Mutations in a minibinder against ribosomal protein bS16c

The target is small ribosomal subunit protein bS16c from Mesangiospermae.

Target sequence: MVKLRLKRCGKKQRAVYRIVAIDVRSRREGRDLRKVGFYDPIKKQTYLNVPAIFYFLEKGAQPTETVYDILSRAGVLEEFRLNQTKLKVKLMK

Starting binder sequence: GMSAEEALRRLAKIVAEKLKESGVVSESDVKPVFEQLSEEEIRALLKEARRKGEEDDIADKVAEIAENYLQANYGENLDQ

Predicted starting complex, target first:
């Protein structure tokens, strides 16, 4: 199972969180599969690699509650839903 | 090619404008600049962005974005 979660950045002077895809079944627990963005909670600033996020969402990745909220506020979940509807219509020809 | 300082300046401008406008930067906003750079040039940019990022928040965020791009396109997340 793959999750999209926040991971605290290891940099000492920057309170920024990385948004990461991680396989919770991996023997190498805590290793990220891929970085897909960052979130700065103090400045309310976000970076999103939307194509990478869509890739993992299509494969059934589950955002944590906090990541879900970030993606929702950025409109990414709405965009994902619309893309899935568009794909469904295309397949029904 | 483009120098590390020039690449950082262009990326920092884009990032600063997008963060001011909406608080969100996406991969598509920065991809056109990265596509003009070789892997070696992006790594030089990352080094310069990390150096400047010690006292410049935008440069620090450009460094994070460059790390993300390198991992996505070259499969590496190497420590210095």
């Amino acid at each position: 199972m793959v999750k999209l979660r926040l991971k605290r950045c290891g940099k000492k002077q920057r309170a920024v969180y990385r948004i990461v895809a991680i396989d919770v079944r991996s023997r190498r627990e805590g290793r990220d599969l891929r970085k897909v963005g960052f979130y700065d909670p103090i400045k309310k600033q976000t970076y999103l690699n939307v194509p990478a996020i869509f890739y993992f969402l299509e494969k059934g990745a589950q955002p944590t509650e906090t990541v879900y909220d970030i993606l929702s506020r950025a409109g990414v979940l709405e965009e994902f839903r619309l893309n899935q509807t568009k794909l469904k219509v295309k397949l029904m020809k | 090619g483009m120098s590390a300082e020039e690449a950082l300046r262009r990326l920092a401008k884009i990032v600063a404008e997008k963060l001011k406008e909406s608080g969100v930067v996406s991969e598509s906003d920065v991809k056109p600049v990265f596509e003009q750079l070789s892997e070696e040039e992006i790594r030089a940019l990352l080094k310069e962005a990390r150096r400047k990022g010690e006292e410049d928040d935008i440069a620090d965020k450009v460094a994070e974005i460059a790390e993300n791009y390198l991992q996505a396109n070259y499969g590496e997340n190497l420590d210095q």

Every structure and binding effect described here is computed rather than measured.

The first variant puts tyrosine in place of the binder's Glu27, arginine in place of Gly53 and methionine in place of Ile65. In the parent, meaning the best design so far, Glu27 and Gly53 hydrogen-bond through their backbones to target Leu48 and Arg14 respectively, and Ile65 rests on target Phe38 and Tyr47. What does this do to binding? It is predicted to impair it severely. No reliable complex emerges, and the blame cannot be divided among the mutations.

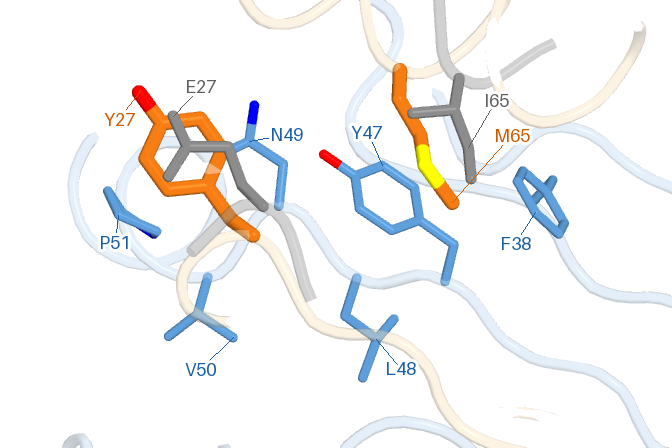
Tyrosine in place of Glu27 and methionine in place of Ile65, with old side chains gray, new ones orange, and target residues, including Phe38, Tyr47 and Leu48, blue. The close-ups each come from a single predicted structure, whose polar contacts are dashed; the text follows the consensus of the predictions, so the two can differ.

How is binding affected by asparagine in place of Gly23, alanine in place of Lys61 and glutamine in place of Glu64? Gly23 bonds to the backbone of target Thr46, Lys61 forms a salt bridge with target Asp40, and Glu64 pairs with target Lys11 and Arg18. The predicted effect is strongly negative, with no dependable placement of the binder. Lost salt bridges may contribute, though no mutation is isolated.

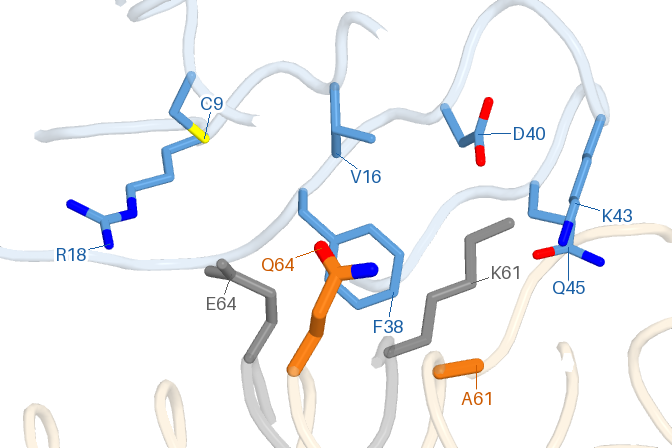
Alanine in place of Lys61 and glutamine in place of Glu64, with target Arg18, Phe38 and Asp40.

Take aspartate in place of Glu54, which grazes target Arg14, threonine in place of Asp57, which pairs with target Lys43, and alanine in place of Lys61, the partner of target Asp40. Is it true that this variant binds less tightly than the parent? True, it is predicted to bind far less tightly. Its position on the target is uncertain, perhaps because neighboring salt bridges disappear together.

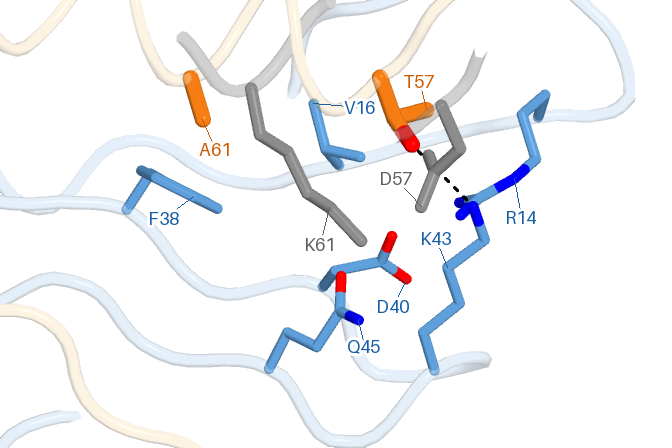
Threonine in place of Asp57 and alanine in place of Lys61, with target Asp40 and Lys43.

Would you agree that lysine in place of Glu54, a residue of the third helix that only brushes target Arg14, makes a better binder? The prediction disagrees: it binds much worse. The lysine finds no lasting partner, so direct contacts do not explain the loss.

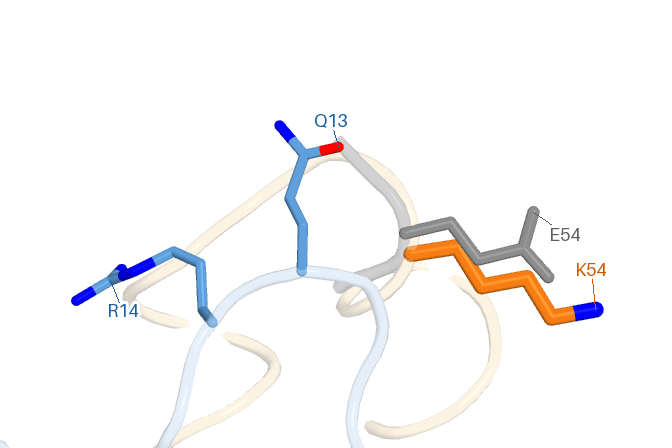
Lysine in place of Glu54, with target Gln13 and Arg14.

Val25, on the binder's strand, bonds to the backbone of target Thr46 and Leu48 and leans on target Tyr47. Does phenylalanine in its place hurt binding? Yes, predicted binding falls sharply. The phenylalanine keeps those contacts and also reaches target Phe38, so the cause is unclear, though the ring may be too bulky here.

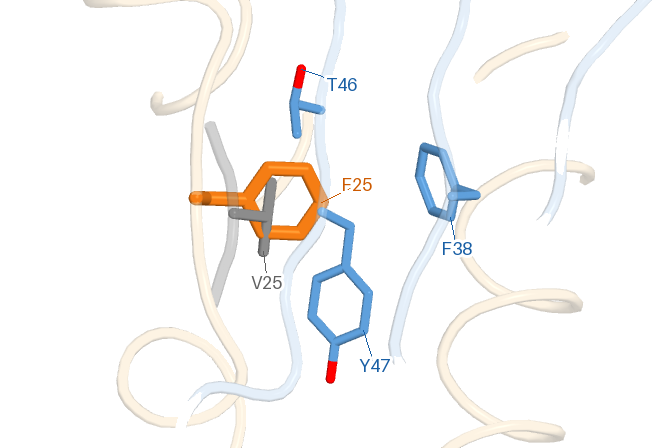
Phenylalanine in place of Val25, with target Phe38, Thr46 and Tyr47.

Asp57, in the binder's fourth helix, pairs with target Lys43 but lies near the like charge of target Asp40. If leucine took its place, would binding suffer? Yes, it is expected to suffer badly. No convincing complex forms, suggesting that the salt bridge is worth more than the repulsion costs.

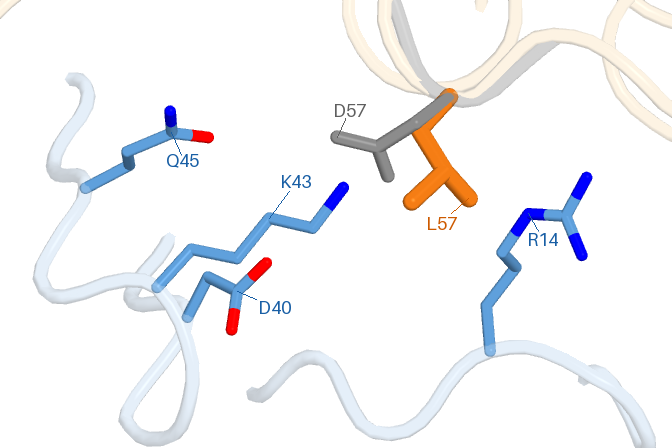
Leucine in place of Asp57, overlaid on the parent's pose, with target Arg14, Asp40 and Lys43.

What does leucine in place of Glu64, which pairs with target Lys11 and Arg18 and touches target Phe38, do to binding? It improves predicted binding, and this variant becomes the parent. The leucine sits against target Cys9 and Phe38. A nonpolar side chain apparently suits this patch enough to outweigh losing the glutamate's salt bridges and the one between binder Glu67 and target Lys35.

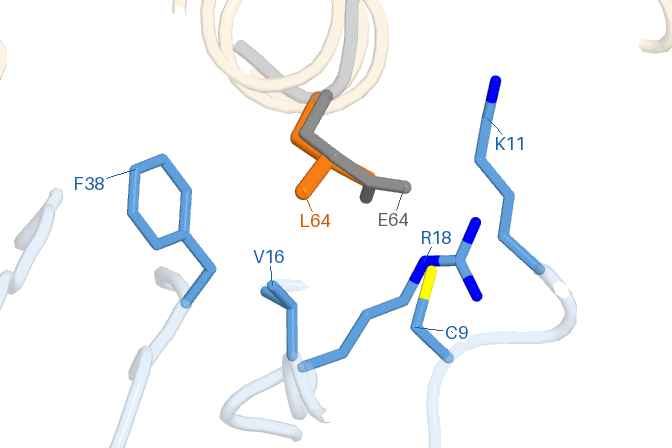
Leucine in place of Glu64, with target Cys9, Lys11, Arg18 and Phe38.

One helical turn away, binder Asp60 pairs with target Lys11. How is binding affected by methionine in its place? Positively, by prediction, and the mutation joins Leu64 in the parent. The methionine lies against target Val16, probably extending the nonpolar contact around Leu64.

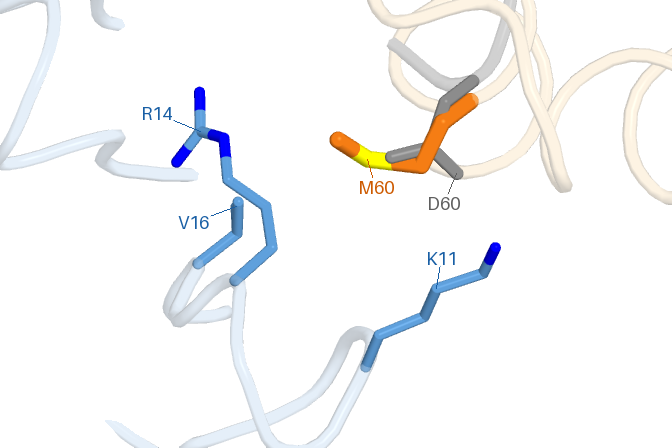
Methionine in place of Asp60, with target Lys11, Arg14 and Val16.

In this parent, Glu54 makes a salt bridge and a backbone hydrogen bond with target Lys11. Is it true that lysine in place of Glu54 now weakens binding? False; computed binding is roughly equal, and the parent stays. The lysine again has no stable contact. Its cost evidently depends on the surrounding sequence, in a way the contacts do not explain.

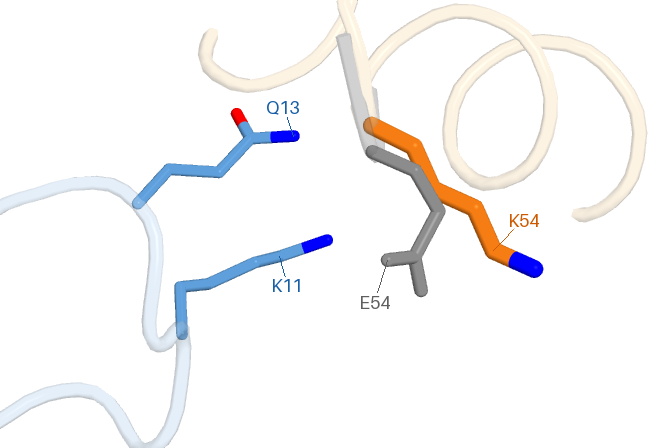
Lysine in place of Glu54, with target Lys11 and Gln13.

Suppose someone claims that asparagine in place of Gly23, the loop residue bonded to the backbone of target Thr46, makes a better binder. Should you agree? No, it is modelled as about equal and is not kept. The backbone bond survives, and a new contact with target Gln45 seems to add little.

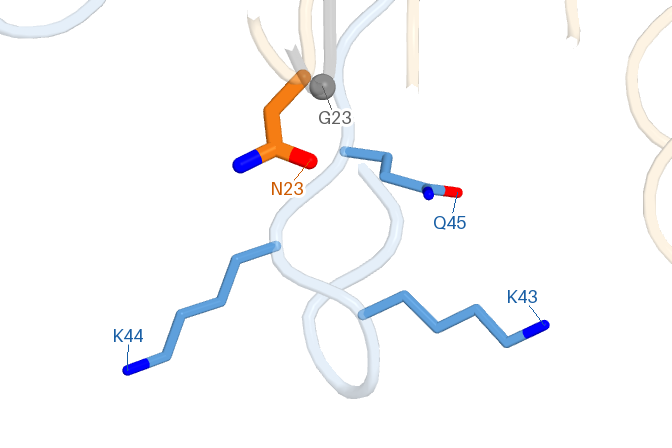
Asparagine in place of Gly23, with target Lys43, Lys44 and Gln45.

Does arginine in place of Leu64, which rests on target Phe38, hurt binding? Yes, it greatly hurts predicted binding. The arginine still touches Phe38 but comes close to target Arg18, and binder Met60 loses target Val16. Charge repulsion and disturbed nonpolar packing are likely causes.

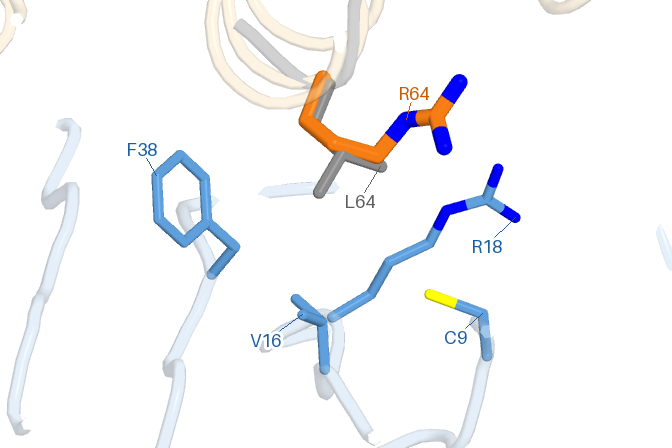
Arginine in place of Leu64, with target Val16, Arg18 and Phe38.

Binder Lys61 touches target Phe38, pairs with target Asp40 and hydrogen-bonds to target Gln45. If arginine took its place, would binding suffer? Yes, the computed loss is large. The arginine keeps these interactions, but no longer packs against Asp40 and lies near target Lys43. Its broader charged tip may fit the site poorly.

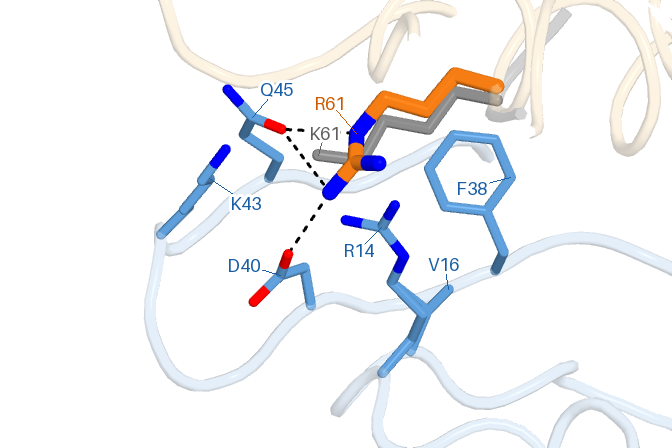
Arginine in place of Lys61, with target Phe38, Asp40, Lys43 and Gln45.

What does leucine in place of Ile65, which lies against target Phe38 and Tyr47, do to binding? It impairs predicted binding greatly. Leucine touches the same rings, so the contacts give no explanation, although isoleucine's branching may fit them more closely.

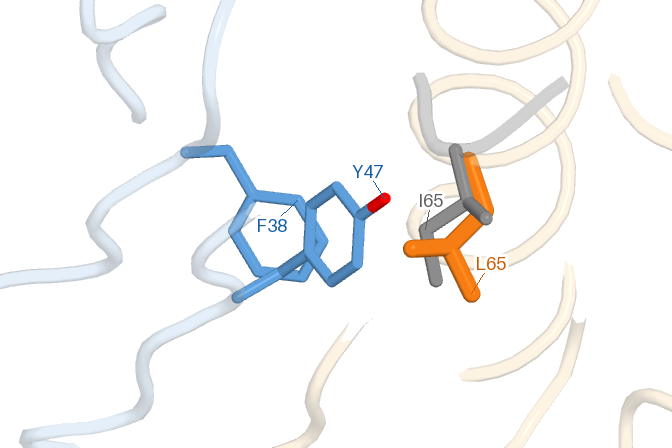
Leucine in place of Ile65, with target Phe38 and Tyr47.

Binder Asn68 touches target Lys35 and Tyr47 and hydrogen-bonds to the backbone of target Val36 and Gly37. How is binding affected by tyrosine in its place? Very negatively, in the prediction. The ring adds packing against target Arg18 and Gly37, but the bond to Val36 goes and binder Met60 leaves target Val16. A compact polar side chain probably suits this stretch of backbone better.

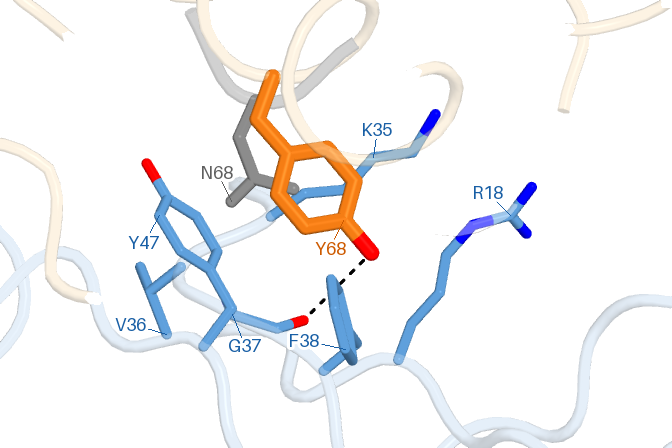
Tyrosine in place of Asn68, with target Arg18, Lys35, Val36 and Gly37.

Take asparagine in place of Gly23, arginine in place of Glu39 and lysine in place of Glu54. Gly23 bonds to target Thr46, Glu39 has no lasting target contact, and Glu54 pairs with target Lys11. Is it true that this variant binds less tightly than the parent? False; it is predicted to bind more tightly, and all three mutations enter the parent.

Asn23 adds contact with target Gln45, Arg39 finds no partner, and Lys54 only skims Lys11. In the binder's tail, Asn77 gains a hydrogen bond to target Lys35, and Asp79 a salt bridge to target Arg18, which may explain the gain. Asn23 and Lys54 are each neutral in the same background and Arg39 is untested alone, so the credit belongs to the combination.

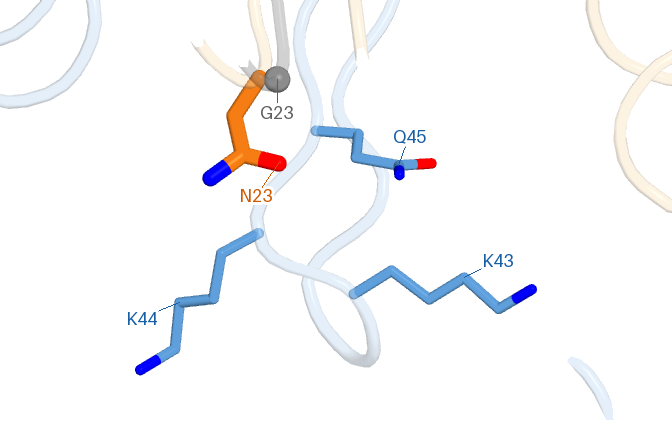
Asparagine in place of Gly23 within the combined variant, with target Lys43, Lys44 and Gln45.

Take tyrosine in place of Asp57, aspartate in place of Leu64 and threonine in place of Ala72. Asp57 now pairs with target Arg14 and Lys43, Leu64 rests on target Phe38, and Ala72 brushes target Asn49. Would you agree that this makes a better binder? The prediction disagrees: it binds far worse, with no trustworthy complex. Removing salt bridges and putting a charge against Phe38 could both contribute.

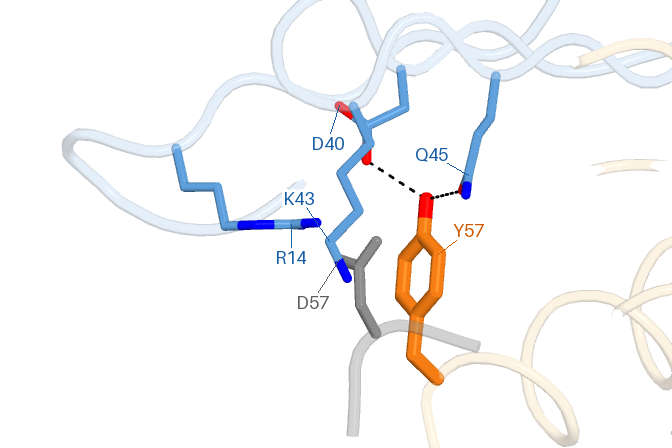
Tyrosine in place of Asp57, with target Arg14, Asp40 and Lys43.

Take asparagine in place of Leu19, which touches target Gln45, aspartate in place of Leu64, which touches target Phe38, and asparagine in place of Ile65, which touches target Phe38 and Tyr47. Does this hurt binding? Yes, modelled binding drops steeply, and the binder has no clear placement. The polar replacements probably spoil its nonpolar face, though their separate effects are unknown.

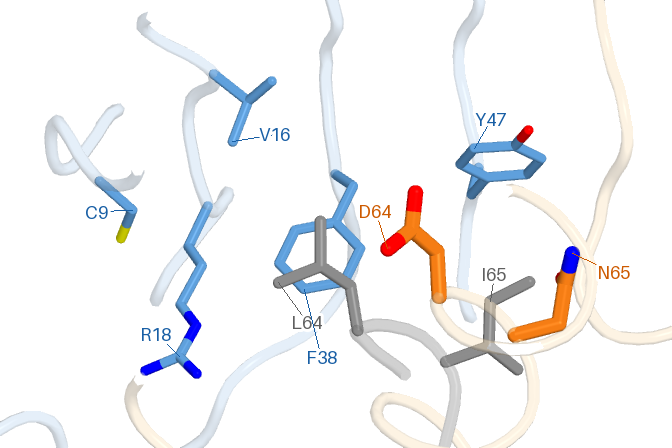
Aspartate in place of Leu64 and asparagine in place of Ile65, with target Phe38 and Tyr47.

The best design overall carries Asn23, Arg39, Lys54, Met60 and Leu64. It is predicted to bind far better than the starting binder, with a confidently modelled interface.

Its sequence: GMSAEEALRRLAKIVAEKLKESNVVSESDVKPVFEQLSREEIRALLKEARRKGKEDDIAMKVALIAENYLQANYGENLDQ

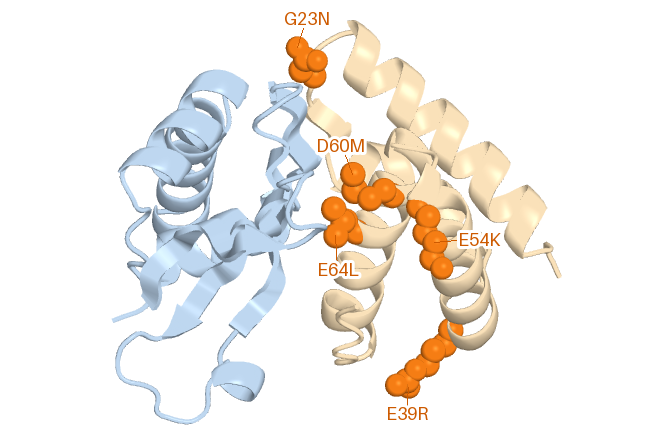
The final complex, with the target pale blue, the binder pale orange and the mutated side chains as orange spheres.

The predictions favor a binder whose fourth helix covers target Val16, Phe38 and Tyr47 with nonpolar side chains: methionine at 60, leucine at 64 and isoleucine at 65. Around these they favor aspartate at 57 for target Arg14 and Lys43, lysine at 61 for target Asp40, and a compact asparagine at 68 for the backbone of target Val36 and Gly37. Binder positions 23, 25 and 27 pair backbone to backbone with target Thr46 and Leu48, while binder Glu67 and Asp79 offer negative charge to target Arg18.

The predictions disfavor charge at binder position 64, loss of the aspartate at 57, and aromatic bulk at 25 or 68, even when it adds contacts. They also warn against assuming that similar side chains are interchangeable, since arginine at 61 and leucine at 65 both carry large computed costs.